Designing a minibinder against a coelacanth reelin domain-containing protein

The surface covered by the binder is built largely from loops, with a few strands and a short helical stretch, and it mixes aromatic and aliphatic side chains with histidines, serines and exposed backbone. It belongs to a reelin domain-containing protein from Latimeria chalumnae, and the binder was an 80-residue miniprotein. Every structure and binding outcome described here was predicted by computation, not measured.

The target sequence was: MKVQVALLSWACAGLCLISYTAGFSHGAGHSACSDMRPKHISTQPQNPKSNYISVYTNKSSYLPGDNMPVTVRSTRDFMGFLIQARRLSDDRIAGTFVVIPPGSKLLTCFEDGDTVTHSDKSLKRNLSFVWRAPDQPIGNIKFFVSIVQSYFVYWARIESAVVSD

The starting binder sequence was: EDSLRVERALILEVAPGEEDPDMEGAEDLDPEIALEILREHLRYSPENLQVSEDGMAVRFFYIDDDGTRYLIQALIDWDF

Modelled complex:
């Protein structure tokens, strides 16, 4: 009579404890290159105005071939992200990331190193990158960041200020 | 394709109208079966899903073809 009861208590506690088991995340796939959105069933991105994530550049302009620091900051933990620089004229991905933070990896959407995504499930708050402008003039750009807090909670295409060439 | 996975799941038969059973008596549910049920629930009844504060666990009711009511709890995993 008592033997079967022992299995039950662990099930509830076990689920709570299992939440600390680290899984491996591969980062965004190529399916996210164009729209920068995860493919999560029946989800919509959060309202941009509820966003507490910011994308900073310390310069408002750049020259061809410049290295530009970019910082992503959040007041809450997040796991997943995707960052690109894009030309304002046609929304095409531009430039390359030459320094990326721990827990991230390069993704090739159009050209090598044009995109950065997470490489693990570690919780993140402050991410620093160095972006390198193409050697040719490309016009005004912004940095765009998508942030995934959980399967159901994400922001898509959070913007930096304009960076003028 | 959607990256949703279930790492582990529990299932408990519950009485009609029971809304807050403890999980004493729950049995392991095959993660692949739990995933299929969860995907179907997300398509048709997403507002009836309870999600843990850290976003790593979900809880929902399921009614089978015989009308038997179950509570399912699952640990989920996803990628971007």
């Amino acid at each position: 009579m008592k033997v079967q009861v022992a299995l039950l208590s662990w099930a509830c506690a076990g689920l709570c404890l299992i939440s600390y088991t680290a899984g491996f995340s591969h980062g965004a796939g190529h399916s996210a290159c164009s729209d920068m959105r995860p493919k999560h069933i029946s989800t919509q991105p959060q309202n941009p105005k509820s966003n507490y994530i910011s994308v900073y550049t310390n310069k408002s302009s750049y020259l061809p071939g410049d290295n530009m620091p970019v910082t992503v900051r959040s007041t809450r933990d997040f796991m997943g992200f995707l960052i690109q620089a894009r030309r304002l004229s046609d929304d095409r991905i531009a430039g390359t990331f030459v320094v990326i933070p721990p827990g991230s990896k390069l993704l090739t959407c159009f050209e090598d190193g044009d995109t950065v995504t997470h490489s693990d499930k570690s919780l993140k708050r402050n991410l620093s990158f160095v972006w390198r402008a193409p050697d040719q003039p490309i016009g005004n750009i912004k940095f765009f960041v998508s942030i995934v807090q959980s399967y159901f909670v994400y922001w898509a295409r959070i913007e930096s200020a304009v960076v003028s060439d | 394709e959607d990256s949703l996975r279930v790492e582990r799941a529990l299932i408990l038969e519950v009485a009609p109208g029971e809304e807050d059973p403890d999980m004493e008596g729950a049995e392991d549910l095959d993660p692949e079966i739990a995933l299929e049920i969860l995907r179907e629930h997300l398509r048709y009844s997403p507002e009836n899903l309870q999600v843990s504060e850290d976003g790593m666990a979900v809880r929902f009711f399921y009614i089978d073809d015989d009308g038997t009511r179950y509570l399912i709890q699952a640990l989920i995993d996803w990628d971007f």

In the starting model, the binder's terminal Phe80 lay among target residues including Pro38, Phe81, Leu82 and Val148, and its Asp79 ran alongside the target loop from Ser25 to Gly27. Near the other end of the binder, Asp2 met the target's Ile41 and Tyr151, while binder Leu42, Leu49, Val51 and Val58 gathered around target Phe152. This design was the first baseline, and each variant was built on and compared with the best design up to that point.

The first variant changed binder glutamate 24 to proline and ranked about level with the baseline. Neither side chain at this loop position made a steady contact with the target. The binder's Arg5 and Asp77 picked up contacts with target Phe24, but these brought no apparent advantage, and the proline was not kept.

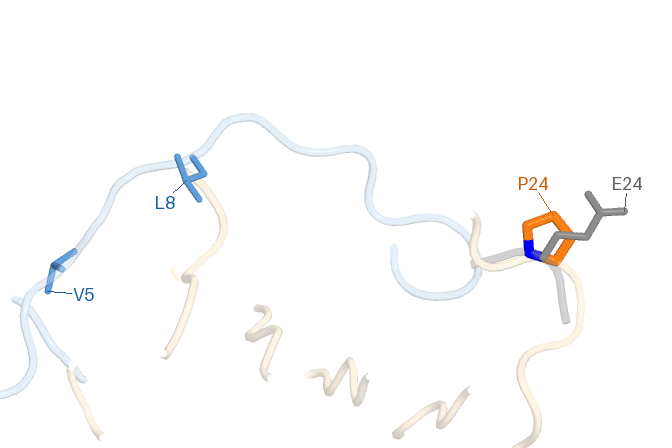
Glutamate 24 to proline near target Val5 and Leu8, with the old side chain in gray, the new one in orange and target residues in blue. In every panel, a dashed line is a polar contact in that particular model; only those that persist from model to model count as bonds in the text.

Changing glutamate 24 to tyrosine together with valine 51 to isoleucine was predicted to be neutral. Tyr24 also stayed clear of the target. Ile51, on the binder's second strand, lay against target Phe152 as the valine had, and added a backbone hydrogen bond with target Ala6. Both residues are branched, hydrophobic and at home in strands, which probably made them interchangeable here. The baseline was unchanged.

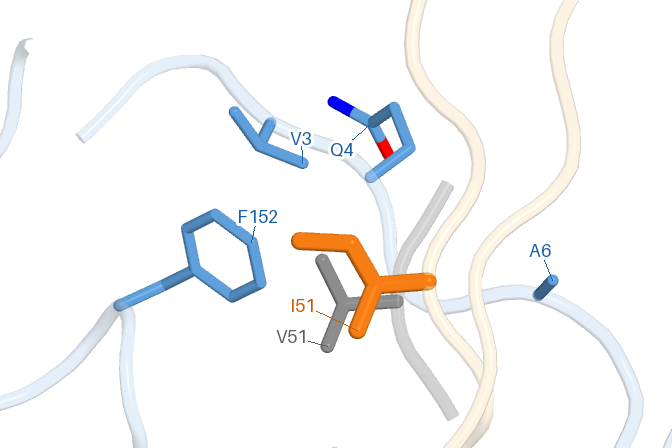
Valine 51 to isoleucine, with target Val3, Gln4, Ala6 and Phe152.

With aspartate 79 changed to asparagine, the design ranked higher. The aspartate had hydrogen-bonded to target Ser25 and to the backbone of His26 and Gly27, with its own backbone bonded to His40. The asparagine kept the bond to the His26 backbone, while its main chain now bonded to Ser25 and His118, and neighboring binder Trp78 reached target Lys121. An amide can donate as well as accept hydrogen bonds and costs less to shield from water than a carboxylate, which may have helped in this particular arrangement. Asn79 entered the baseline.

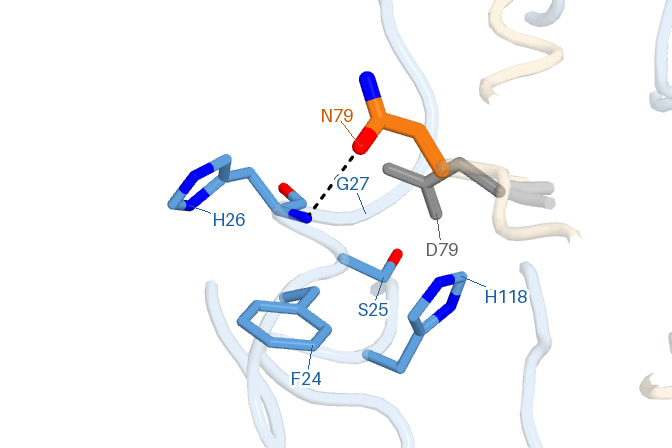
Aspartate 79 to asparagine, with target Phe24 through Gly27 and His118.

Phenylalanine 80 to tryptophan left predicted binding essentially unchanged. The larger ring retained the phenylalanine's partners in the target pocket and extended to Gly27, Met36 and Ser146. However, binder Met56 and Trp78 both lost contact with target Met79, so better filling of the pocket may have been offset nearby. The baseline kept its phenylalanine.

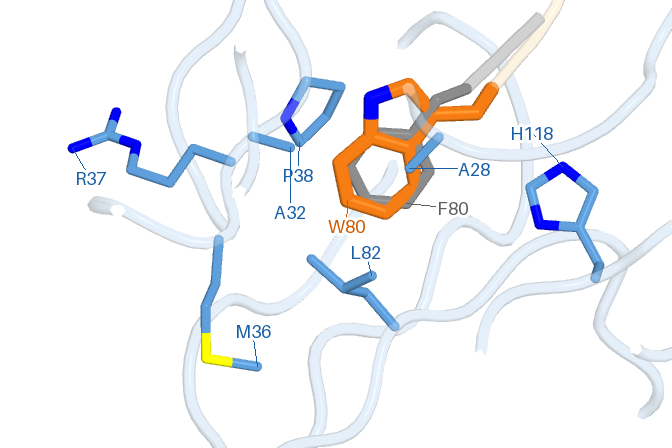
Phenylalanine 80 to tryptophan among target Ala28, Ala32, Met36, Arg37, Pro38, Leu82 and His118.

Alanine 74 to phenylalanine was predicted to be neutral. This position on the binder's fourth strand had no lasting contact with the target, and the added ring found none. New contacts from binder Trp78 to target Ser25 and His40 did not move the ranking, and the substitution was dropped.

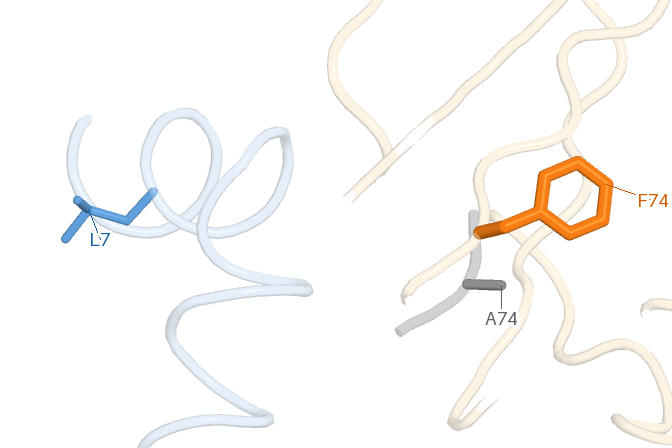
Alanine 74 to phenylalanine, with target Leu7.

The next variant combined leucine 75 to glutamate with asparagine 79 to aspartate, and its predicted binding was weaker. Binder Leu75 had rested against target Tyr20, a natural partner for an aliphatic side chain, and the charged glutamate gave up that contact. Asp79 was well supplied with hydrogen bonds to the Ser25 loop and His118, although binder Trp78 lost touch with target Lys121. Either substitution could have contributed, and neither was retained.

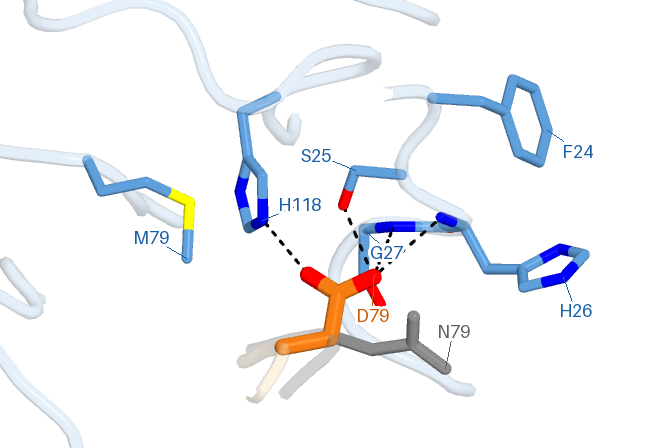
Asparagine 79 to aspartate, with target Phe24 through Gly27, Met79 and His118.

When aspartate 2 was changed to methionine, the design ranked far lower. The aspartate, in the binder's N-terminal loop, had lain against target Ile41 and hydrogen-bonded to Tyr151. Methionine did neither and only grazed target Phe24, while binder Asn79 lost its backbone bonds to Ser25 and His118. A carboxylate is a good acceptor for a tyrosine hydroxyl and a thioether is a poor one, so the likely explanation is the loss of a polar anchor that helped position the binder. Asp2 stayed.

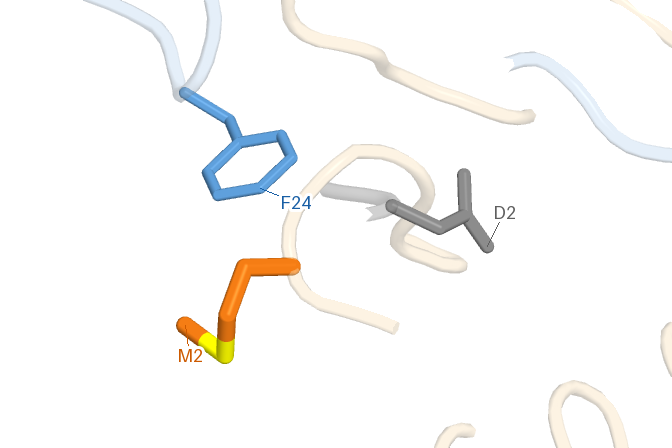
Aspartate 2 to methionine near target Phe24, with the old binder laid onto the new pose.

Isoleucine 63 to threonine, asparagine 79 to aspartate and phenylalanine 80 to tryptophan, made together, were predicted to be beneficial. Position 63, on the binder's third strand, was away from the target before and after. Asp79 kept the backbone bonds to target Ser25 and His118 that asparagine had made, so that arrangement did not require an amide. Trp80 again reached Gly27, Met36 and Ser146, and binder Asp2 now packed against Tyr151 as well as bonding to it. Since tryptophan alone had been neutral and aspartate had earlier ranked below asparagine, the gain seems to have depended on the combination. All three substitutions passed into the baseline.

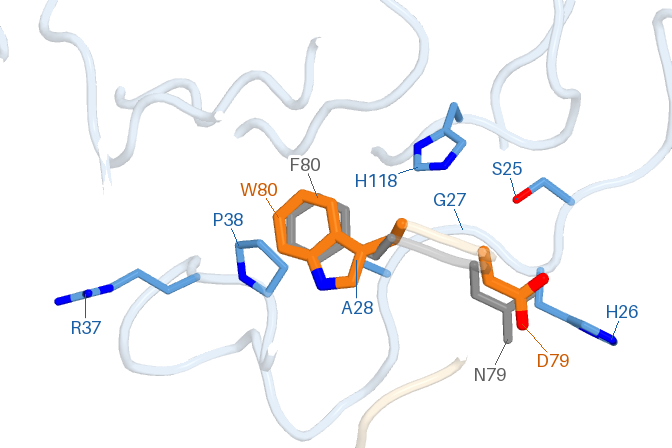
Phenylalanine 80 to tryptophan and asparagine 79 to aspartate, with target Ser25 through Ala28, Arg37, Pro38 and His118.

Returning tryptophan 80 to phenylalanine weakened predicted binding. The smaller ring held most of the pocket and gained a backbone bond to target His40, but it no longer reached Gly27. The binder shifted on the target, its Asp79 losing the backbone bond to Ser25 and its Ile76 leaving Phe152. This isolated a contribution from tryptophan in the presence of Thr63 and Asp79, perhaps because the larger ring seated the C terminus more firmly. Trp80 remained.

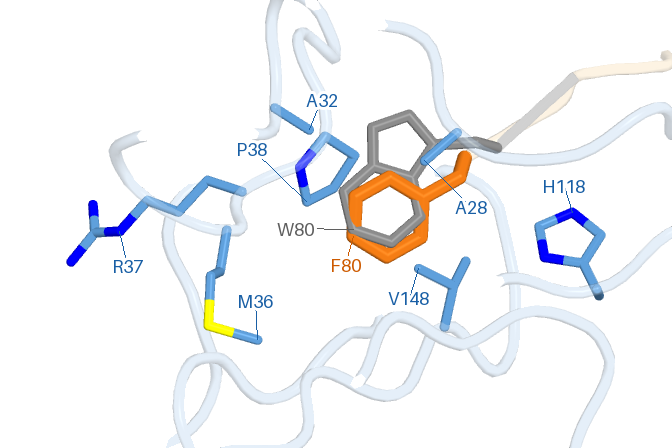
Tryptophan 80 to phenylalanine among target Ala28, Ala32, Met36, Arg37, Pro38, His118 and Val148.

Glutamate 1 to arginine, paired with aspartate 2 to methionine, was predicted to be strongly deleterious. Binder Glu1 had only brushed target Ser31 and Lys39, but Asp2 had held Ile41 and Tyr151, and neither replacement made a stable contact. Placing a positive charge near Lys39 may have added to the cost, although methionine alone had already produced a large drop in an earlier baseline. The pair was discarded.

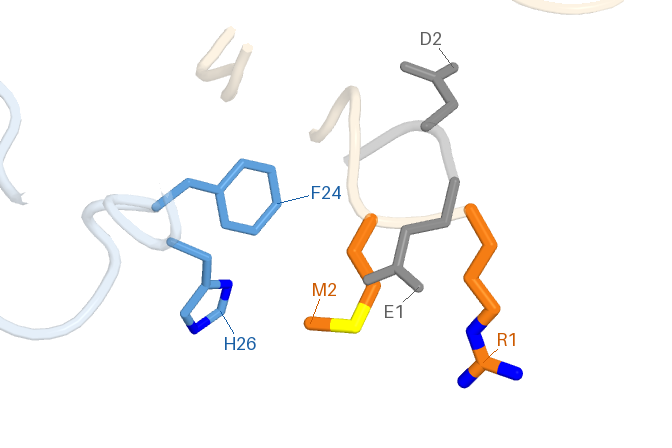
Aspartate 2 to methionine and glutamate 1 to arginine, with target Phe24 and His26 and the old binder laid onto the new pose.

A variant carrying aspartate 20 to asparagine and tryptophan 80 to phenylalanine ranked far below the baseline. Phe80 again fell short of target Gly27, and binder Asp2 lost its packing against Tyr151. The drop exceeded that for phenylalanine alone, suggesting a further cost from Asn20, but this binder loop position had no steady target contact in either form, so its contacts offer no explanation. The baseline stood.

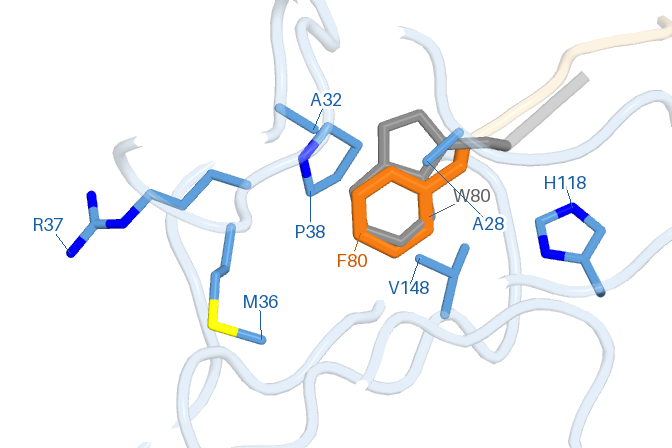
Tryptophan 80 to phenylalanine, with target Ala28, Ala32, Met36, Arg37, Pro38, His118 and Val148.

Substituting arginine 5 to tyrosine and glutamate 53 to tyrosine made little difference to the ranking. Binder Arg5, on the first strand, had sat close to the like charge of target Lys121, and removing it might have been expected to help. Neither tyrosine engaged the target, however, and binder Trp80 lost contact with Met36. The repulsion may have been mild, or its relief offset. Neither tyrosine was adopted.

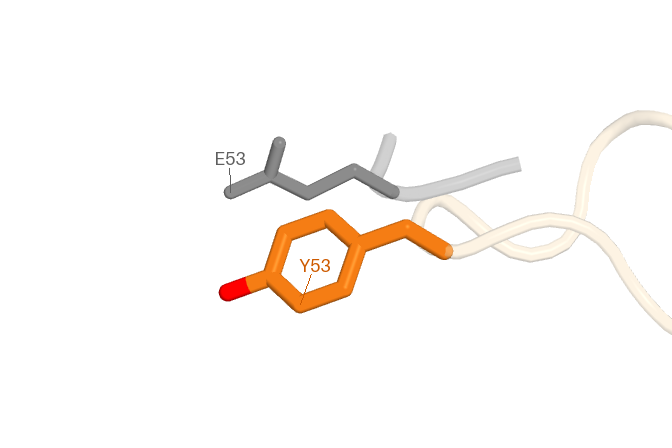
Glutamate 53 to tyrosine, with no target residue close enough to be drawn.

Predicted binding was stronger with isoleucine 33 changed to glutamate and proline 46 to aspartate. Position 33, in the binder's helix, did not contact the target in either form. Pro46, in the following loop, had packed against target Met1 and Val3, whereas the aspartate only skimmed Met1. The new contacts arose elsewhere, with binder Leu42 on Met1, Arg43 on Ile41 and Arg8 on Leu15, while Ile76 left Phe152. A less constrained loop or a more polar helix surface may have let the binder settle differently, but the two effects could not be separated. Both substitutions joined the baseline.

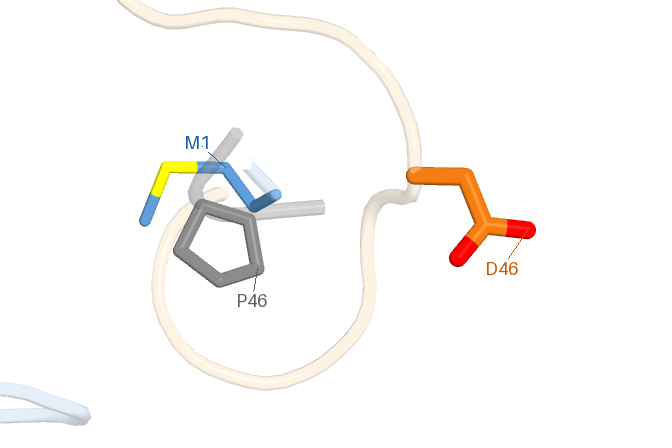
Proline 46 to aspartate near target Met1, with the old binder laid onto the new pose.

The combination of arginine 5 to asparagine, leucine 42 to threonine and glutamate 47 to phenylalanine ranked lower. Leu42, in the binder's helix, had touched target Met1, Ile41 and Phe152. The shorter, more polar threonine kept the first two and the backbone bond to Ser42 but missed Phe152, and binder Asp2 and Arg43 came away from Ile41. Phe47 gained packing on target Met1 and a backbone bond with Lys2, while Asn5 made no steady contact. Thinning the hydrophobic cluster around Phe152 is a plausible cause, though it was not isolated. None of these was kept.

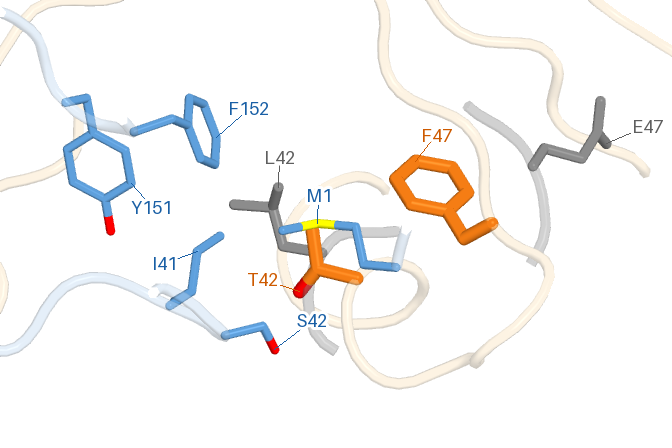
Leucine 42 to threonine and glutamate 47 to phenylalanine, with target Met1, Ile41, Ser42, Tyr151 and Phe152.

Methionine 23 to leucine had no appreciable effect on predicted binding. This binder loop residue was at the fringe of the interface, glancing off target Ala11 as methionine and Ala13 as leucine, so a conservative exchange presumably had little to alter. Binder Arg8 lost contact with target Leu15 at no evident cost. Met23 was left in place.

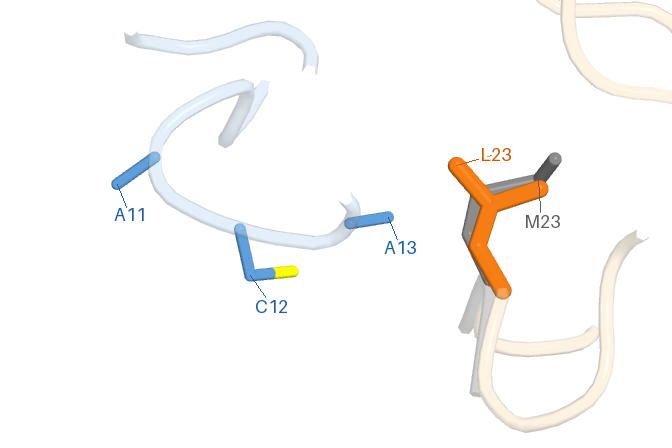
Methionine 23 to leucine, with target Ala11, Cys12 and Ala13.

Alanine 57 to leucine, aspartate 77 to tyrosine and aspartate 79 to valine were together predicted to be deleterious. Leu57, on the binder's third strand, expanded a marginal contact into packing on target Leu8, Ser9 and Trp10. Tyr77 exchanged a salt bridge with target Lys121 for contacts with Ala22 and Gly23, and Val79 kept the backbone bond to His118 but lost the one to Ser25. Binder Arg8 and Leu10 also left target Leu15. The new packing apparently failed to compensate for these losses, though no one substitution can be blamed, and the baseline was retained.

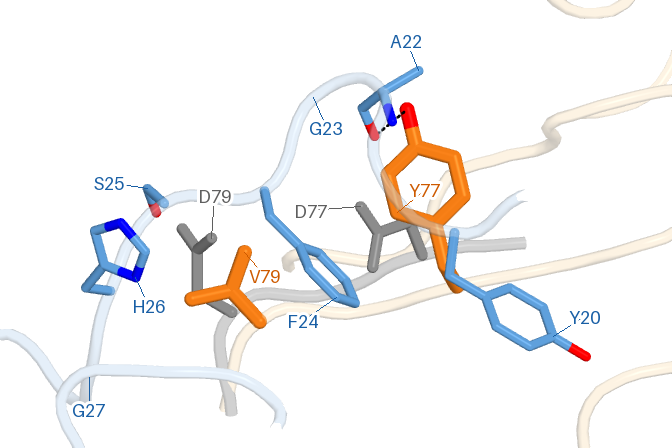
Aspartate 79 to valine and aspartate 77 to tyrosine, with target Tyr20 and Ala22 through Gly27.

The best design overall differed from the start by isoleucine 33 to glutamate, proline 46 to aspartate, isoleucine 63 to threonine and phenylalanine 80 to tryptophan, with position 79 back at aspartate. It ranked far higher than the starting design, and its interface was predicted with confidence.

The final binder sequence was: EDSLRVERALILEVAPGEEDPDMEGAEDLDPEEALEILREHLRYSDENLQVSEDGMAVRFFYTDDDGTRYLIQALIDWDW

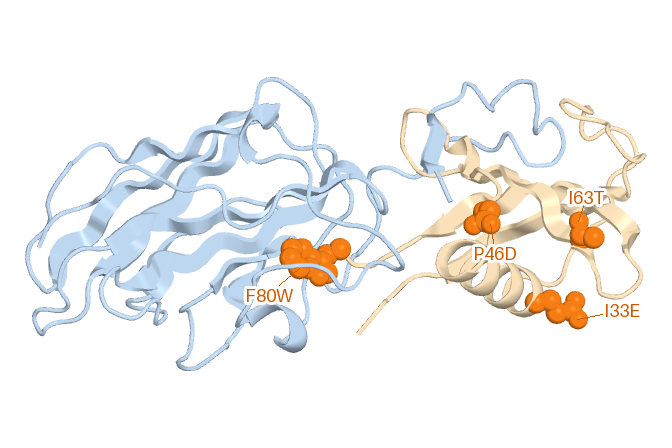
The final complex, with the target in pale blue, the binder in pale orange and side chains that differ from the start as orange spheres.

For this target, the predictions favor a binder held at both ends of its chain. Binder position 2 was best served by aspartate, bonding to target Tyr151 beside Ile41. Position 80 called for a large aromatic ring in the pocket around target Pro38, Leu82 and Val148, with tryptophan preferred once Thr63 and Asp79 were present. Next to it, the better designs had aspartate or asparagine at 79, with backbone bonds to target Ser25 and His118, an acid at 77 facing Lys121, and Trp78, which was never varied, against Tyr151.

Between these anchors, the models favor hydrophobic side chains at binder positions 42, 49, 51 and 58 around target Phe152, with the second strand pairing along the target backbone from Lys2 to Ala6. The clearest thing to avoid is methionine in place of Asp2. Polar replacements for Leu42 or Leu75 and hydrophobic replacements at 77 and 79 also look unfavorable, although they were tested only in combination. Adding aromatic rings where they could not reach the target brought no predicted benefit.